# Designing a minibinder for aminopyrimidine aminohydrolase

The target is a bacterial aminopyrimidine aminohydrolase.

Target sequence: MKVSERLRRDADNIWKRIIEHPFVVELYAGTLPMDKFKFYVLQDYNYLVSAIRNFGIISSRADSVDAMREVIEILYLESESEFKGYEEFLGKLGCTIEDAVNVEPIPVNTSYTSFLLSTSSLKSYAESITSVLPCFWSYAEIAEFHRDKLRENGNRLYTEWASVYLSESYLKLVGKMRGLVDKAGEDFQYKKLKTTFITASRYEYMYWDAVYNTHTRHR

Starting binder: MFFGFLFYELFRLQDAFDSGKSSDEDRKEYERLKKLLDNVDLSDYEERREVAKQIADFIARISS

Computed backbone of the complex, before any changes:
Amino acid sequence: MKVSERLRRDADNIWKRIIEHPFVVELYAGTLPMDKFKFYVLQDYNYLVSAIRNFGIISSRADSVDAMREVIEILYLESESEFKGYEEFLGKLGCTIEDAVNVEPIPVNTSYTSFLLSTSSLKSYAESITSVLPCFWSYAEIAEFHRDKLRENGNRLYTEWASVYLSESYLKLVGKMRGLVDKAGEDFQYKKLKTTFITASRYEYMYWDAVYNTHTRHR
Amino acid sequence: MFFGFLFYELFRLQDAFDSGKSSDEDRKEYERLKKLLDNVDLSDYEERREVAKQIADFIARISS
Repeated sequence: MKVSERLRRDADNIWKRIIEHPFVVELYAGTLPMDKFKFYVLQDYNYLVSAIRNFGIISSRADSVDAMREVIEILYLESESEFKGYEEFLGKLGCTIEDAVNVEPIPVNTSYTSFLLSTSSLKSYAESITSVLPCFWSYAEIAEFHRDKLRENGNRLYTEWASVYLSESYLKLVGKMRGLVDKAGEDFQYKKLKTTFITASRYEYMYWDAVYNTHTRHR
Repeated sequence: MFFGFLFYELFRLQDAFDSGKSSDEDRKEYERLKKLLDNVDLSDYEERREVAKQIADFIARISS
């Protein structure tokens, strides 16, 4: 059994909670209030900037030149194209990149990004590449679980957002990330990777929960 | 988590197609480009660049 398969199996309990969280259930059903979705998207700016910094650290600590190159390619994807797409999506929500820059990160946003950065800075490469896997992989599993709801979803922004995570392009990237974890974990203490993976998965759940329950203005 | 390349290219492709006149040939090319975007290797810069160029060329043609 490959390391990523074992990690996913051992995290099944928390991943069920992620997949069934009311934020994503309502998003795929088309019933999520737009102000919650907008808040989630605005909060994501801080995560995106932190992810770029984090992939820079991970790439410098990768355990082979081939692994460095693969992580550098992901870093380049994140740093080059991400802000164009993010700004475009913000525009469809009636927001600007300046709005996102000025939002105060909620505590779970700060805690999650701090966990990722500290793992990549202070722990092993195997732990660092494992820590970022739930963020990529859980979006694909959420999308696959809820895809049939999109047929009756009347919110174009929600269905356009969801379609990205159903794409073969996205699934290929998740496969690459799993491959990096599988390779790095071959000769590494599984218990440390399990702790890291489950902790990151708990942060994914807590993030959905926080953006769902944070009070926002109604109009 | 946000995947900007896919969102950016998809939105500008859709916006251009929705704003232009739809010939059968334009609709076929639009659908082909959407499928190409759906299958690009995101970690491969050359593939992303090629897909983006084809989308840009299509947009330029139907916007003229």

All structures and effects on binding described here come from computed models of the complex, not from measurements.

## 1. N39S

With the starting design as the baseline, what happens to binding when the binder carries N39S?

Binding probably stays level. Asn39, in the binder's second helix, rests against target Glu168 and hydrogen-bonds through its backbone to target Ser169 and Lys172. Serine gives up the Glu168 contact but keeps both bonds, which suggests that the asparagine side chain adds little. The baseline is unchanged.

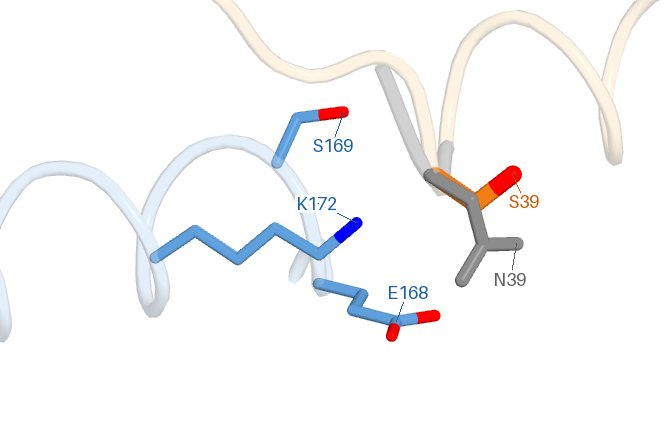
N39S is shown near target Glu168, Ser169 and Lys172, with the old side chain gray, the new one orange and target residues blue. Only one of the repeated predictions is pictured each time, with dashes for its possible hydrogen bonds; the discussion ignores those that don't recur across predictions.

## 2. L42Y

Suppose L42Y were present. Would the design become a poorer binder?

Yes, it is predicted to be much poorer. Binder Leu42 sits in a loop and nestles against target Leu77, Ser169 and Leu173. Tyrosine keeps only Ser169, and binder Leu6 loses its own contact with that serine. A large, flat ring seems ill suited to a spot where leucine meets two other leucines.

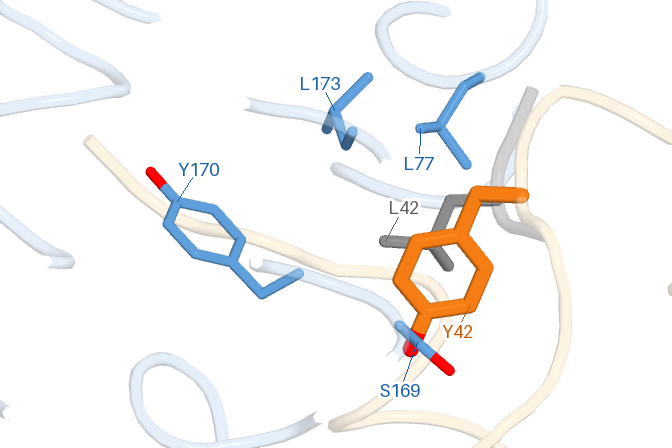
L42Y is shown with target Leu77, Ser169, Tyr170 and Leu173.

## 3. F5P/D38A

A colleague thinks the F5P/D38A variant binds more poorly than the baseline. Is that so?

Yes, the prediction agrees. In the binder's first helix, Pro5 retains the contact Phe5 makes with target Ser81 and adds Leu77. Ala38 preserves the backbone bonds of Asp38 to target Glu168 and Ser169 but no longer touches Ser167. Further along the binder, Ser43 loses its hydrogen bond to target Lys176, and Tyr45 leaves target Tyr76. Either change could be responsible.

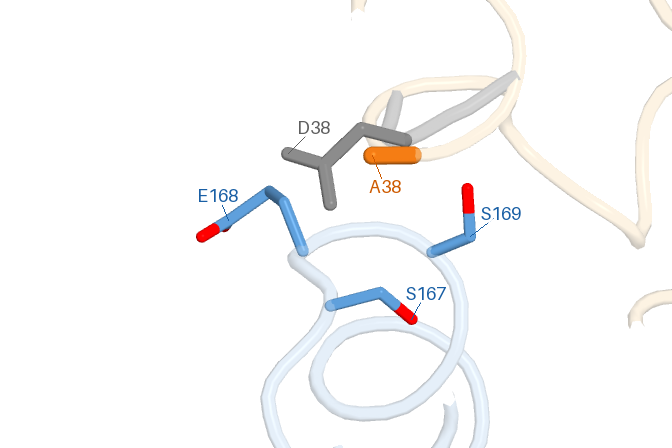
D38A is shown with target Ser167, Glu168 and Ser169.

## 4. F11L/D38N

Would you agree with the claim that F11L/D38N binds better than the baseline?

No, the two are predicted to be about equal. Binder Leu11 still reaches target Phe89, Lys92 and Glu160, giving up only the Glu88 contact of Phe11. Binder Asn38, similar in shape to aspartate, keeps the Ser167 contact and the backbone bonds, and adds a hydrogen bond to the backbone of target Glu168. Both changes look conservative, but neither is carried forward.

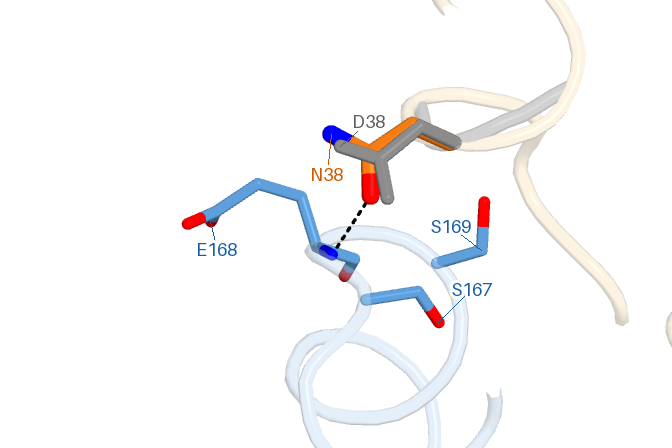
D38N is shown with target Ser167, Glu168 and Ser169.

## 5. F5D/F11L

Does F5D/F11L strengthen or weaken the complex?

It is predicted to weaken it greatly, and the binder cannot be placed reliably enough to read new contacts. Since Leu11 was tolerated in variant 4, suspicion falls on binder Asp5. It replaces a ring lying against target Ser81 with a negative charge, beside a target helix already rich in glutamates. Repulsion is plausible, though F5D is not tested alone.

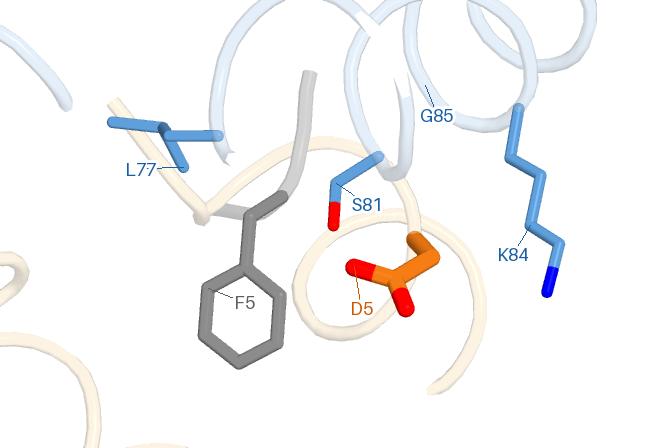
F5D is shown on the baseline's pose with target Leu77, Ser81, Lys84 and Gly85.

## 6. Y8V/R48I

Does Y8V/R48I reduce the binder's affinity?

Yes, predicted affinity falls sharply. Binder Tyr8 lies against target Lys84, whereas valine touches Gly85 and Glu88 instead. In the binder's third helix, Arg48 reaches target Leu77, but isoleucine finds no lasting partner. A new salt bridge from binder Arg12 to target Glu88 does not rescue the variant. Both replacements are shorter, so lost reach may matter at either position.

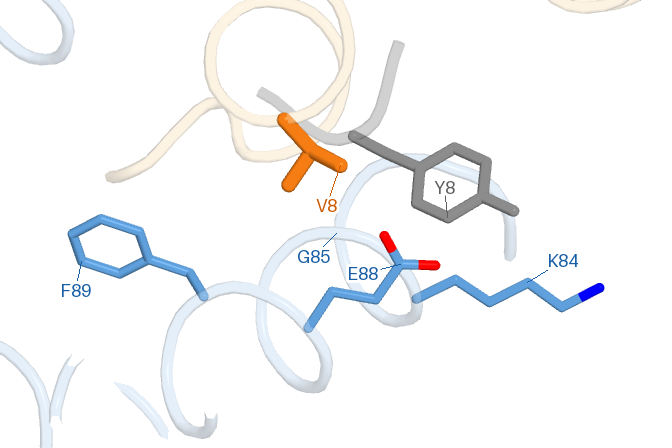
Y8V is shown with target Lys84, Gly85, Glu88 and Phe89.

## 7. F11Y/L37W

What happens to binding when the binder carries F11Y/L37W?

It probably deteriorates severely, and the models give no dependable binding arrangement. In the baseline, binder Phe11 sits among target Glu88, Phe89, Lys92 and Glu160, while the backbone of binder Leu37 bonds to target Ser169. An added hydroxyl might crowd the first site, or a bulky tryptophan might disturb the second helix. This pair cannot distinguish the two.

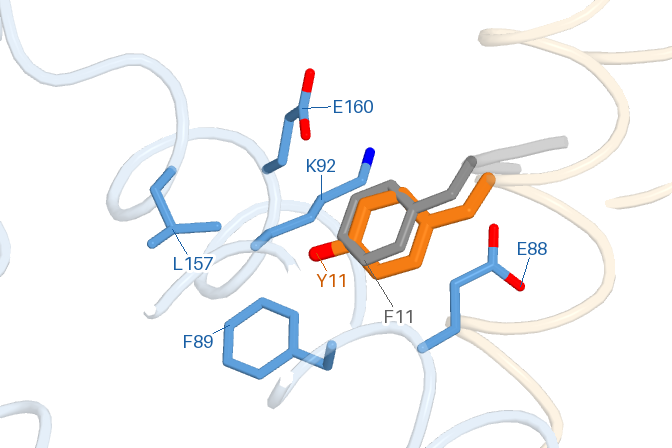
F11Y is shown with target Glu88, Phe89, Lys92, Leu157 and Glu160.

## 8. L6I/L37A

If L6I/L37A were present, would the design be a poorer binder?

Yes, a far poorer one by prediction, with no trustworthy placement on the target. Binder Leu6 normally touches target Val164 and Ser169, and isoleucine branches closer to the backbone, which could spoil that fit. Binder Leu37 bonds to the target through its backbone, but its side chain may help hold the binder's helices together. Both explanations remain conjectures.

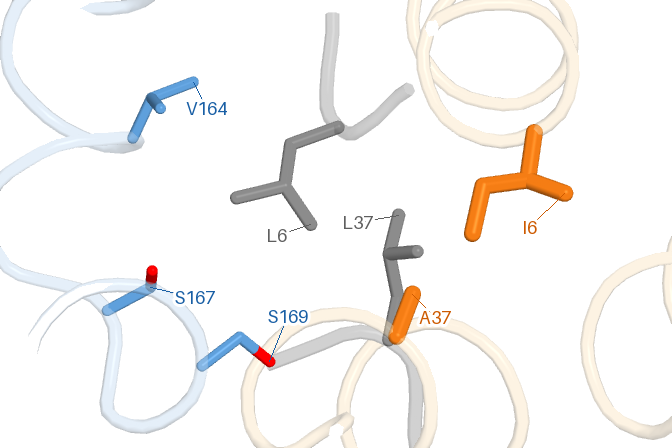
L6I and L37A are shown on the baseline's pose with target Val164, Ser167 and Ser169.

## 9. D38P

Is my colleague justified in thinking that D38P binds more poorly than the baseline?

Yes, it is predicted to bind much more poorly. Binder Pro38 retains the backbone bonds to target Glu168 and Ser169 but, like alanine, loses Ser167, which aspartate and asparagine both touch. That small difference hardly explains so large a drop. Proline also lacks a backbone NH and may strain the end of the binder's second helix.

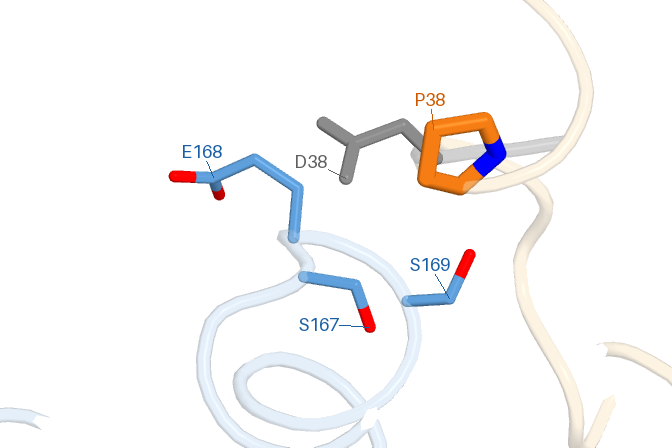
D38P is shown with target Ser167, Glu168 and Ser169.

## 10. Y8D

Someone claims that Y8D is a better binder than the baseline. Do you agree?

No, it is expected to bind worse. Binder Tyr8 offers a broad surface to target Lys84. Aspartate might seem a natural partner for lysine, yet it only grazes Lys84 and Gly85 and forms no salt bridge. As in the valine variant, binder Phe2 also loses target Leu48. The tyrosine's size appears more useful here than an opposite charge.

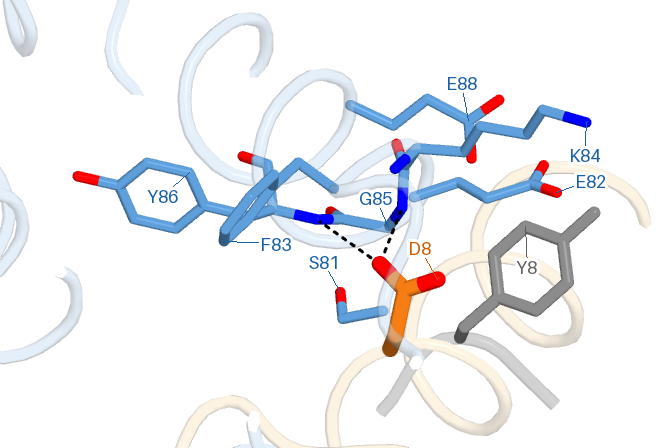
Y8D is shown with target Ser81 through Tyr86 and Glu88.

## 11. Q14Y

Is the complex stronger or weaker with Q14Y?

It is predicted to be weaker. Gln14, in the binder's first helix, only brushes target Glu160, and tyrosine makes fuller contact with it. No contacts are lost elsewhere, so the interface offers no clear explanation. Covering a charged group with an aromatic ring may cost more in lost hydration than it returns.

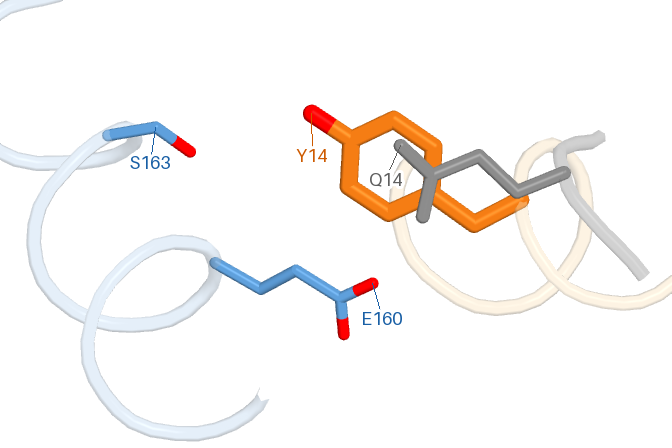
Q14Y is shown with target Glu160 and Ser163.

## 12. D18E/L42F

Does D18E/L42F lower affinity for the target?

Yes, the predicted loss is large. Binder Glu18 forms a salt bridge with target Arg156, which Asp18 scarcely reaches. Binder Phe42, however, repeats the behavior of tyrosine: it leaves target Leu77 and Leu173, and binder Leu6 again loses target Ser169. This resemblance points to the ring at position 42, although the effect of Glu18 alone is unknown.

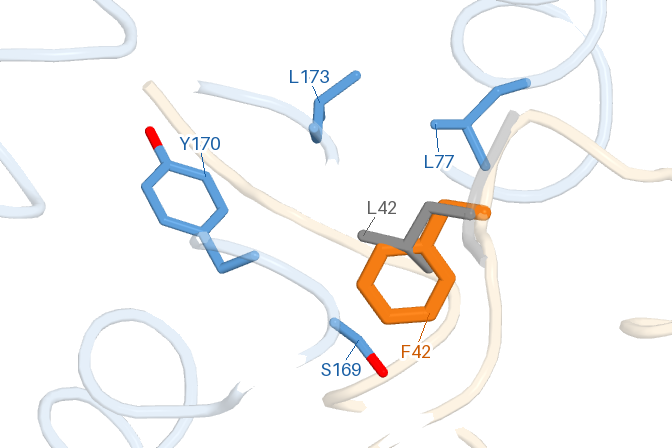
L42F is shown with target Leu77, Ser169, Tyr170 and Leu173.

## 13. V40Y

How does binding respond when the binder carries V40Y?

It probably deteriorates greatly. Val40, in the loop after the binder's second helix, hydrogen-bonds through its backbone to target Ser169. Tyrosine keeps that bond and adds contact with the serine, but neighboring binder Asn39 loses its backbone bond to target Lys172. The ring may distort a loop whose grip depends on precise backbone placement.

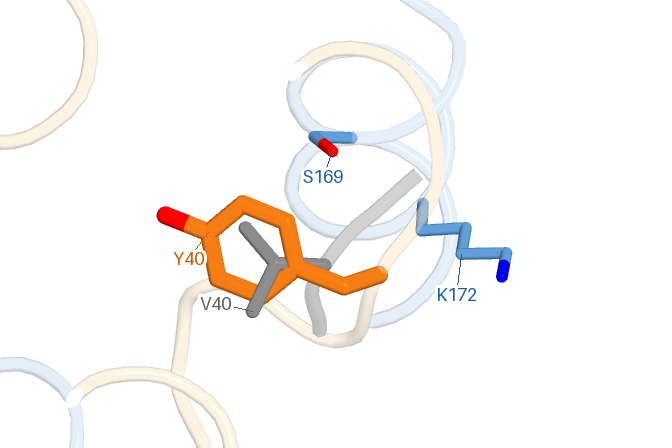
V40Y is shown with target Ser169 and Lys172.

## 14. S43T

Suppose the binder had S43T. Would it bind more poorly?

No, it is predicted to bind better. Binder Ser43 touches target Lys176 and hydrogen-bonds to it, and threonine does the same, so the contacts do not explain the gain. Threonine keeps the hydroxyl and adds a methyl group, which may steady the loop or fill a little space. This variant becomes the baseline.

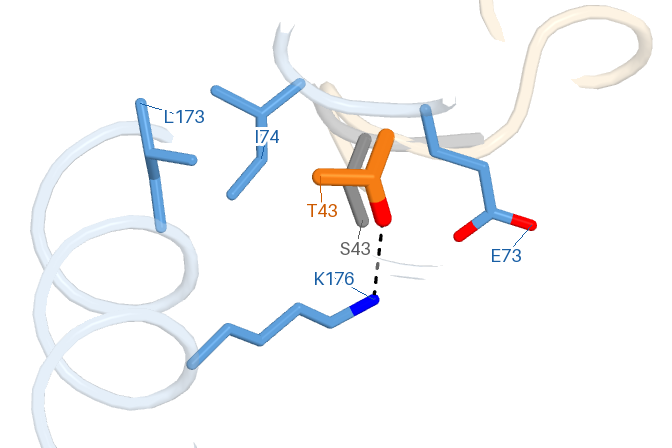
S43T is shown with target Glu73, Ile74, Leu173 and Lys176.

## 15. F3A/N39K

My colleague expects F3A/N39K to bind more poorly than the baseline, which now includes Thr43. What is your opinion?

The prediction is that it binds more strongly. In this baseline, binder Phe3 only skims target Glu82 and Tyr165. Alanine settles against target Tyr170, while binder Phe2 gains target Glu82 and Gly85, and binder Phe11 gains target Leu157. Binder Lys39 keeps the backbone bonds to target Ser169 and Lys172 and adds a salt bridge to Glu168.

Relieved crowding and the new charge pair could each help, and their shares cannot be separated. Both changes join the baseline.

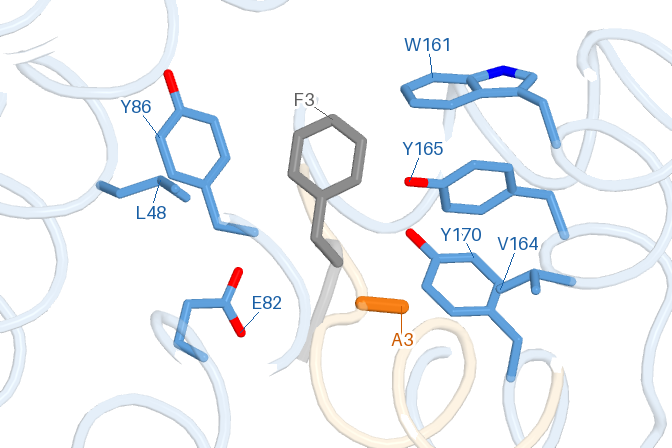
F3A is shown with target Leu48, Glu82, Tyr86, Trp161, Val164, Tyr165 and Tyr170.

## 16. F2G/D38N

Do you accept the claim that F2G/D38N binds better than the baseline?

No, predicted binding is about equal. Binder Phe2 fills a largely aromatic site formed by target Leu48, Glu82, Gly85, Tyr86, Phe89 and Trp161. Glycine abandons that packing and makes backbone hydrogen bonds to target Glu78 and Glu82, while binder Met1 gains target Tyr47 and Ala51.

Binder Asn38 removes a negative charge near target Glu168 and bonds to its backbone, but binder Lys39 loses its salt bridge. Gains and losses may cancel, and the baseline stays.

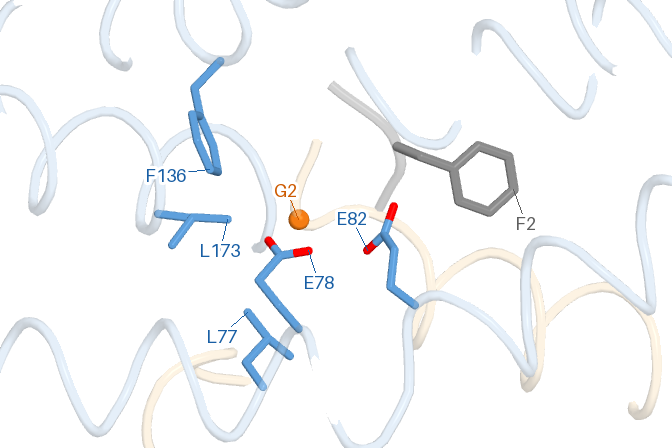
F2G is shown with the old binder laid onto the new pose, near target Leu77, Glu78, Glu82, Phe136 and Leu173.

## What the target wants

The best design carries F3A/N39K/S43T. It has a confidently modeled interface and is predicted to bind far better than the starting design.

Final binder: MFAGFLFYELFRLQDAFDSGKSSDEDRKEYERLKKLLDKVDLTDYEERREVAKQIADFIARISS

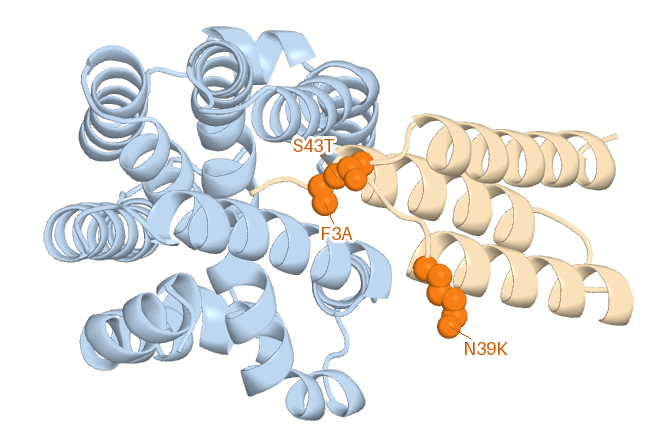
The final complex shows the target in pale blue and the binder in pale orange, with changed side chains as orange spheres.

The predictions favor a largely hydrophobic start to the binder. Its Met1 meets target Cys135, Phe136 and Tyr139, Leu6 meets Val164, and Phe7 meets Phe89, Trp161 and Tyr165, although positions 1 and 7 were never varied. Binder position 8 prefers tyrosine beside target Lys84, and position 11 appears to accept phenylalanine or leucine. Bulk is not needed everywhere: alanine serves at position 3, and even Phe2 is replaceable in the company of D38N.

The second anchor is the backbone of binder residues 37 to 40, which hydrogen-bonds around target Ser169. Here the models favor aspartate or asparagine at 38, valine at 40, leucine at 42 against target Leu77 and Leu173, and threonine at 43 beside target Lys176. Binder Lys39 and Arg48 complement target Glu168 and Glu80, though neither is tested alone.

The predictions argue against aromatic rings at binder positions 14, 40 and 42, proline at 38, and aspartate at 8 and probably at 5. Replacing Leu37 also looks risky, on the evidence of paired changes only. An added contact or salt bridge is no guarantee of better predicted binding, especially when the existing fit is disturbed.